Substitutions in an antibody Fv against a bacterial TUDOR domain protein

The target is the hypervirulence associated protein TUDOR domain-containing protein from Alphaproteobacteria, or one domain of it: MTTPYETGTRVEWDWGRGTAQGFITETFTQPVARTLKGAHVKRNASDDNPAYLIRHDSGSDVLKSHSELREA

The starting binder is an antibody Fv: VH: QVQLVQSGAEVKKPGASVKVSCKASGYTFTYTYINWMRQAPGQGLEWMGWIFVKVAITKYADKFQGRVTFTLDTSISTAYMELSRLRSDDTAVYYCAREAVGGGNQFDYWGQGTLVTVSS VL: DVVMTQSPLSLPVTLGQPASISCRSSQSLVSEEGVNLLHWYLQKPGQSPQLLIYKVSDRFSGVPDRFSGSGSGTDFTLKISRVEAEDVGVYYCMQSVQLPYTFGQGTKLEIK

Structure prediction before any mutation:
């Protein structure tokens, strides 16, 4: 469960009452913070739980931890 | 200095294809998108799609799906847009523009544009 | 598709006077995180578009502080506090909240 997803991998996560999908654009193995769409988003990334920037299918970007994701 | 330099103007007949190049310099090409837009004479801007350079993942606007293809030659930091089955209403200036990952999807640097004229 | 409507379409302005351009969207441009994904570009005569303001109010590098943006939801405004000759051109708003990304029809600013 700690093998990081490769750039370009299609992933999904829970969103509201359904799911959302996108692809991995960048991987972090150290704590990361980004201002995404004006919201300040943080993840405590590590080798055991990496974080990722993801291009959401809607066209915008999100930041998610490995533990929030599954391969789609 | 970030710079996008596009190929020169083209004149095409209906039914032909055109391939426009966009050479990037002054930044790291790989973790960016190249977006493509067009502008018909005297008209506004229309988004055609993007390519994520690192892994060549593409998205095309539905209007162009099936006629447009984005490709890359990363050894020369160049993106390409090919539009097939040209018709007279494809006459426009075509632009490439850079989009940084993790931003608001704005296009911060634009190429100079490539006029494509489709006429019989 | 999200329709972006600009007003006015033609804006003659006296040098040194303020100018204001409106952009209205057919749908909210607010993401779930509460961020408005609305950007402004200027296309000077004979040039390609250049980024002025992104995410409503953030000025791009090198853009003078006489340019400012405001608004939320469906109504947005670009203001120029004192128009200079170099400000002539066509101004476009663009939404990036959903695909396809769409532009307003443009506002042509001219010195009268």

HC and LC mark the binder's heavy and light chains, each numbered sequentially. The site consists mostly of strands. HC loops cover target T7, F23, T25 and R55, while LC loops reach target W15, K37, S58 and G59. All structures and effects here are computed, and none has been confirmed by experiment.

Does LC E32→L/V35→E leave predicted binding better or worse than at the start?

Result: Neither; it looks about equal. LC L32 loses the hydrogen bond to target W15 but lies against W15, H56 and V62. LC E35 adds hydrogen bonds to the target backbone at K37 and G38. Gains and losses may cancel, and the start remains the working design.

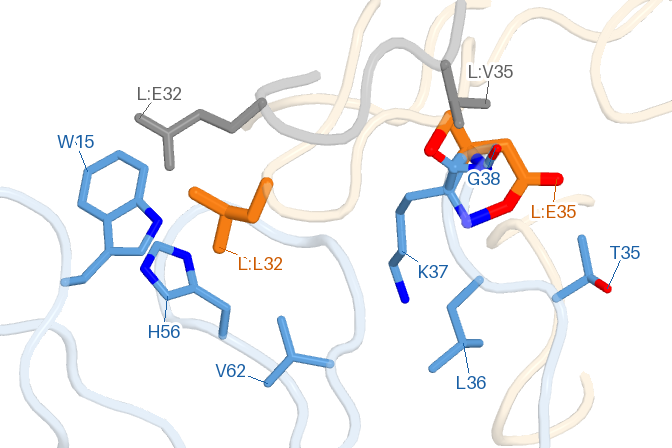
LC E32→L/V35→E, with old side chains gray, new ones orange, and target residues including W15, K37 and V62 blue. Each close-up shows one of several predicted models, with close polar atoms joined by dashes; the description keeps to bonds found in a majority of the models.

What is the verdict on HC Y33→D?

Result: Strongly detrimental to predicted binding. The tyrosine rests against target F23 and R55 and hydrogen bonds to R55. The mutant cannot be placed reliably, but a negative charge near the arginine is apparently no replacement for a ring.

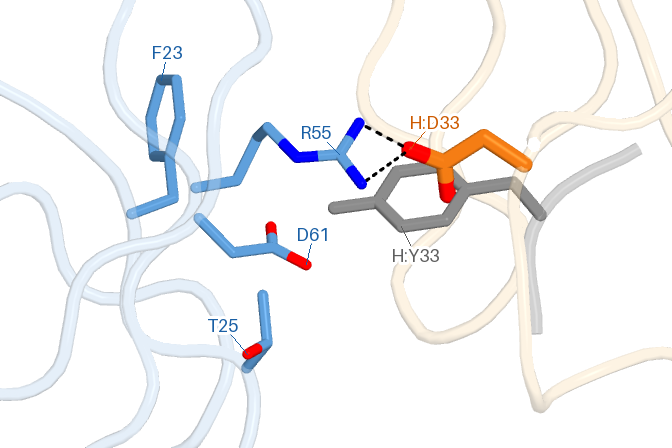
HC Y33→D with target F23, T25, R55 and D61.

Does the HC Y33→A/E99→S mutant hold the target more tightly?

Result: Seemingly not; its predicted grip loosens greatly. The same ring goes, along with the salt bridge from HC E99 to target R55. Losing two partners of R55 is a plausible cause, though the pose is uncertain and the substitutions cannot be judged separately.

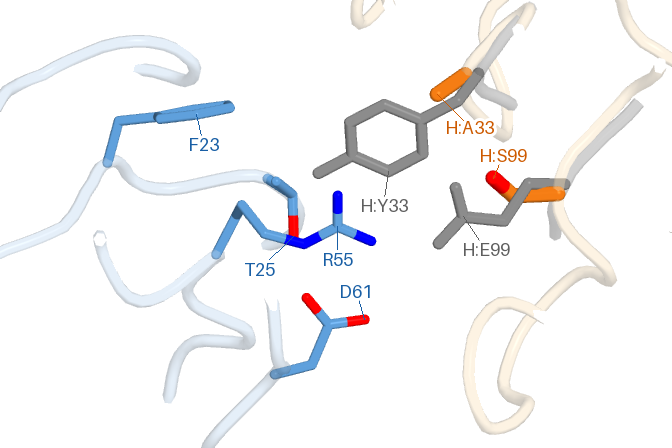
HC Y33→A/E99→S laid onto the earlier pose, with target F23 and R55.

Frankly, is LC S31→D bad news for binding?

Result: No, the prediction is neutral. The serine only grazes target K37, whereas the aspartate forms a salt bridge with it. Losses elsewhere, including the backbone hydrogen bond between LC L99 and target S58, may offset that gain.

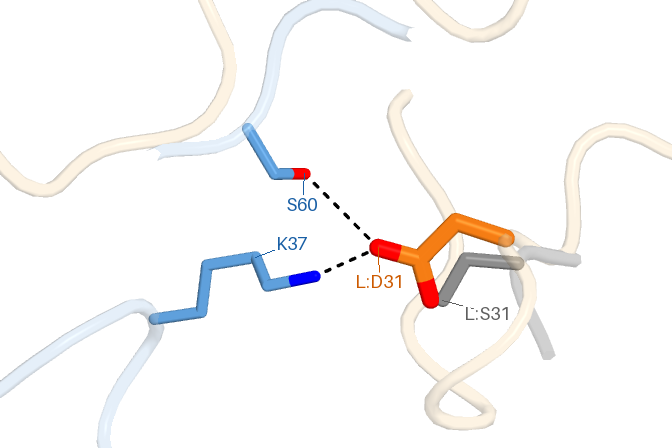
LC S31→D with target K37 and S60, the old binder laid onto the new pose.

Does LC V35→L reduce affinity?

Result: No, predicted affinity stays much as it is. The side chain trades target K37, G38 and A39 for L36, while LC E32 and E33 gain contact with target V62. This looks like an even exchange, so we still work from the start.

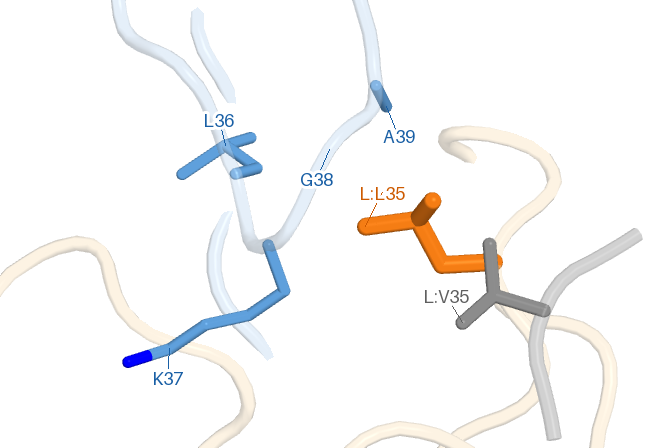
LC V35→L with target L36, K37, G38 and A39.

Does HC T32→S/LC E33→D leave predicted binding better or worse?

Result: Better. LC E33 has a salt bridge to target K37; the shorter aspartate instead sits against V41 and V62 and hydrogen bonds to the L63 backbone. LC E32 gains a salt bridge to target K64, although HC Y33 loses target F23 and HC G102 its backbone bond to target D61. HC position 32 makes no steady contact either way. A better seated LC CDR1 may explain the gain, but neither substitution is tested alone. Both enter the working design.

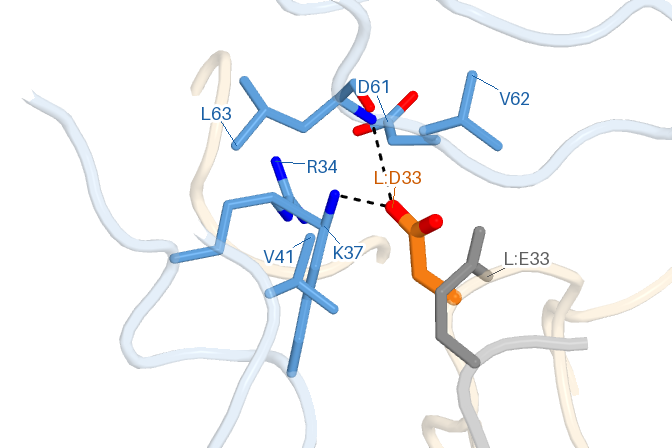
LC E33→D with target K37, V41, V62 and L63, the old binder laid onto the new pose.

And the verdict on LC D33→Y?

Result: Detrimental, by prediction. Tyrosine keeps the contacts with target V41, V62 and L63 and adds L36 and A39. Touching more is not enough, and perhaps the aspartate's small size or charge matters.

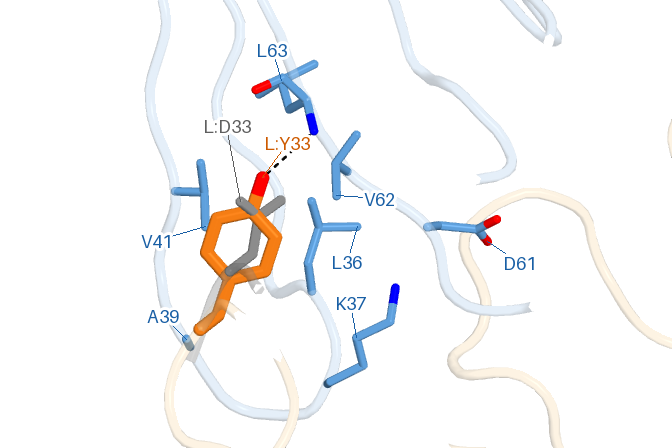
LC D33→Y with target L36, A39, V41, V62 and L63.

Does HC V55→T give a tighter hold?

Result: Seemingly not; the modelled hold is far weaker. Both side chains lie against target T7, so the contacts do not explain the drop. Threonine swaps a methyl for a hydroxyl, which could be costly to shield from water at this CDR2 position.

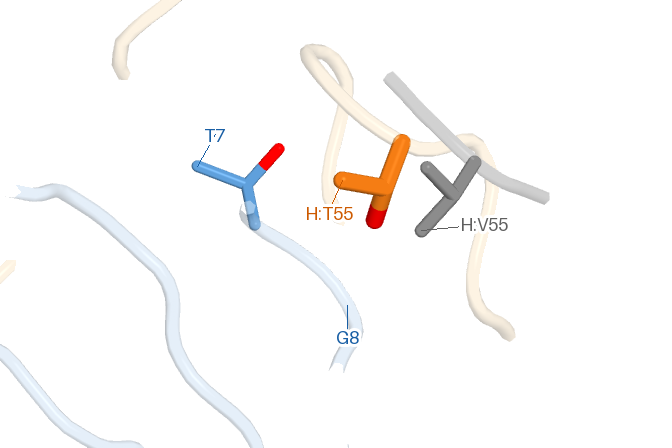
HC V55→T with target T7 and G8.

Is HC G102→Y/LC D33→W bad news?

Result: Yes, predicted binding suffers badly. HC Y102, like the glycine, only skims the target. LC W33 lies against target K37, A39 and V62 but lacks the bond to L63. The links from LC E32 to target K64 and from LC L99 to the target S58 backbone also go, although HC N105 gains a hydrogen bond to target K37. Bulk at either position may unseat the loops.

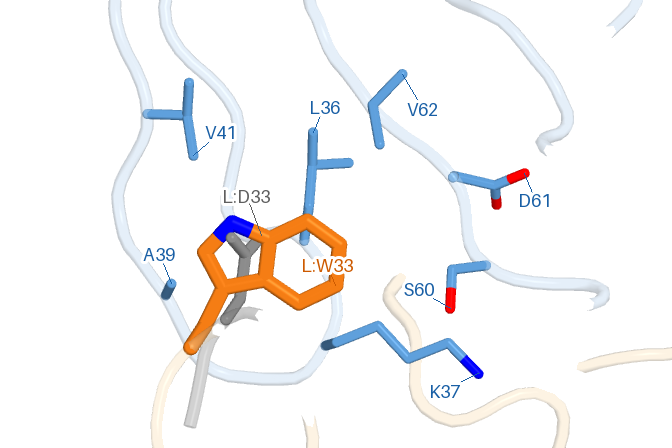
LC D33→W with target K37, A39 and V62, the old binder laid onto the new pose.

Does HC N105→T/LC D33→Y reduce affinity?

Result: Yes, it is predicted to. In HC CDR3, threonine loses the asparagine's hydrogen bond to the target G59 backbone. LC Y33 keeps the bond to target L63, but is already unfavorable alone, so the threonine's share is unclear.

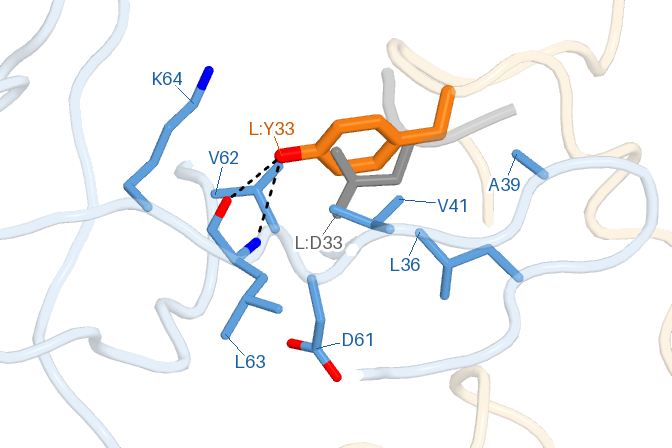
LC D33→Y with target L36, V41, V62 and L63.

Is HC Y33→F expected to bind better or worse than the working design?

Result: Better. The tyrosine at this point engages only target R55. Phenylalanine gives up that hydrogen bond but spreads across F23, T25 and R55. HC V101 also gains target T25 and E26, while HC N105 loses its bond to target G59. Together with the aspartate mutant, this suggests that the ring matters more than the hydroxyl. We carry the substitution forward.

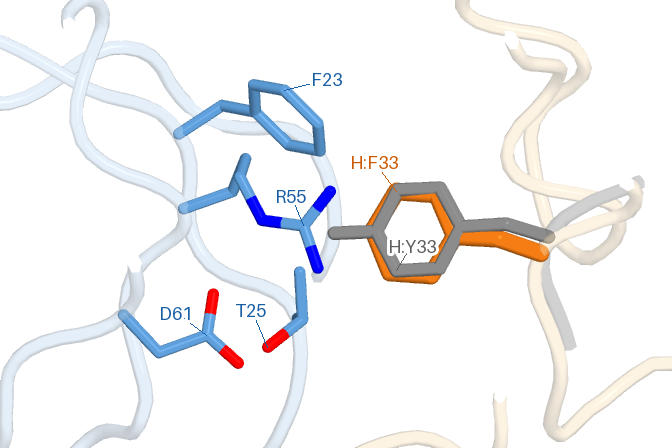
HC Y33→F with target F23, T25, R55 and D61.

What is the verdict on LC Y101→F?

Result: Detrimental to computed binding. This CDR3 tyrosine hydrogen bonds to target R55 and the G59 backbone, whereas phenylalanine finds no lasting contact. Other contacts shift too, but here the hydroxyl appears to be the anchor. The same chemical change can thus have opposite effects at two positions.

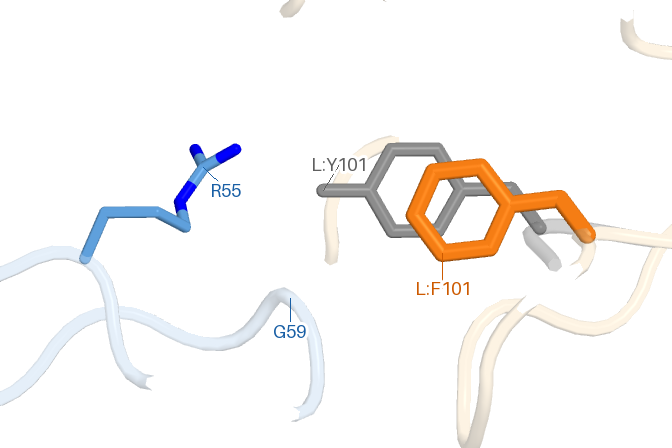
LC Y101→F with target R55 and G59.

Does the HC A100→L/G102→D mutant hold on more tightly?

Result: Seemingly yes, in the prediction. HC position 100 has no steady target contact before or after. HC D102 settles against target L53, which the glycine only brushes, but brings its charge near the likewise negative E26. Added packing or a steadier CDR3 might outweigh the repulsion; the contacts do not settle which substitution helps. Both join the working design.

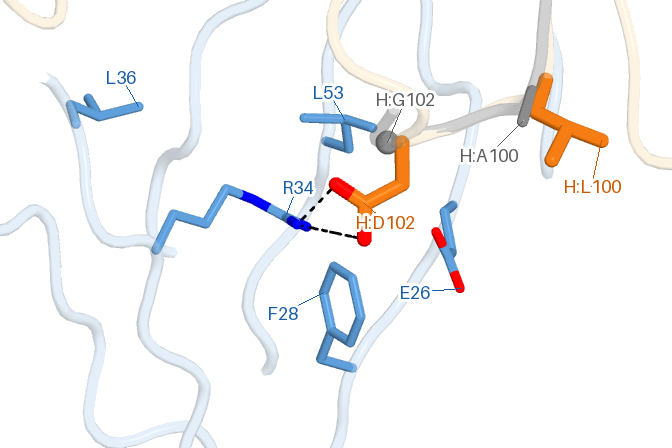
HC A100→L/G102→D with target E26, F28 and L53.

Is HC Y31→K bad news for binding?

Result: No, predicted binding is about level. The CDR1 tyrosine touches and hydrogen bonds to target E26, while lysine makes no stable contact despite its complementary charge. That interaction seems dispensable, and the working design stands.

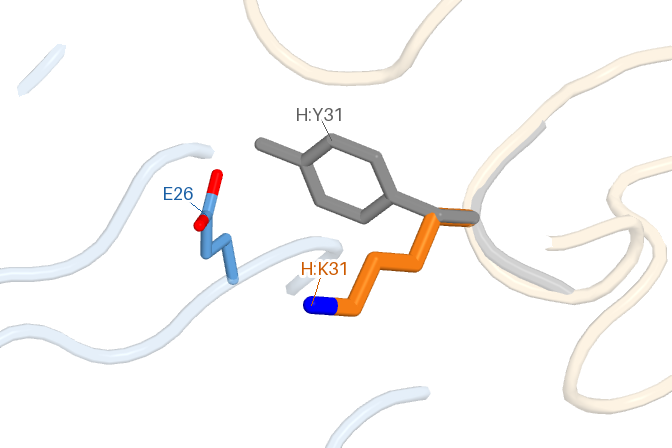
HC Y31→K with target E26.

Does HC I57→W/LC V35→M reduce affinity?

Result: Yes, predicted affinity falls sharply. HC I57 fits against target G8 and F23; tryptophan reaches F23, R55 and D57, while HC F33 and W50 both lose F23. LC M35 keeps only a glancing contact with target L36. The large ring may crowd out its neighbors, though methionine could also contribute.

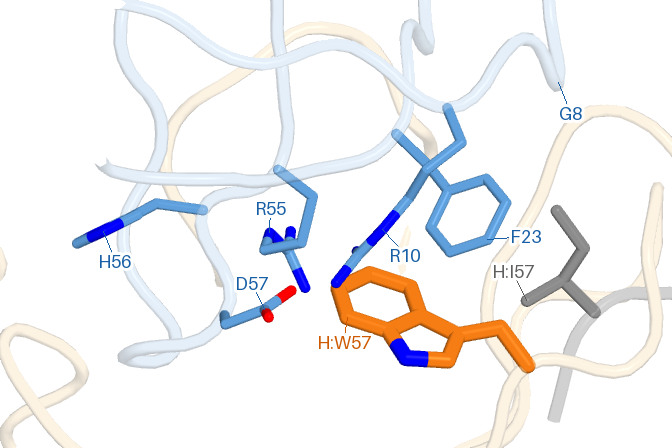
HC I57→W with target G8, F23, R55 and D57.

The best design overall carries HC T32→S/Y33→F/A100→L/G102→D and LC E33→D. It is predicted to bind far better than the start, with a confidently modelled interface.

Its sequence: VH: QVQLVQSGAEVKKPGASVKVSCKASGYTFTYSFINWMRQAPGQGLEWMGWIFVKVAITKYADKFQGRVTFTLDTSISTAYMELSRLRSDDTAVYYCARELVDGGNQFDYWGQGTLVTVSS VL: DVVMTQSPLSLPVTLGQPASISCRSSQSLVSEDGVNLLHWYLQKPGQSPQLLIYKVSDRFSGVPDRFSGSGSGTDFTLKISRVEAEDVGVYYCMQSVQLPYTFGQGTKLEIK

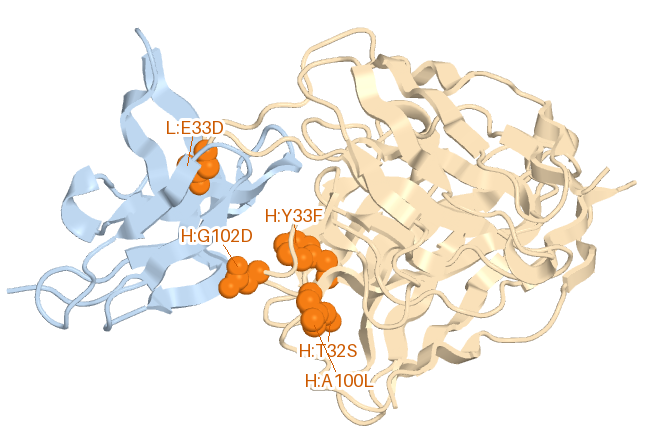
The final complex, with the target pale blue, the binder pale orange and side chains that differ from the start as orange spheres.

So what does this target want? The predictions favor aromatic and nonpolar cover over target F23, T25 and R55, supplied by HC F33, W50, F52 and I57, with HC E99 pairing with R55 and a nonpolar HC V55 against target T7. They favor polar groups that meet the target backbone: the LC Y101 hydroxyl at G59 and a compact LC D33 at L63, with LC E32 reaching target K64 alongside. HC L100 and D102 are supported only as a pair, as are HC S32 and LC D33.

The predictions argue against removing the ring at HC 33, putting threonine at HC 55, dropping the hydroxyl at LC 101, and placing large aromatics at LC 33 or, less certainly, HC 57. HC 31 and LC 31, 32 and 35 tolerate some change, and a new salt bridge or extra contact does not by itself mean better predicted binding.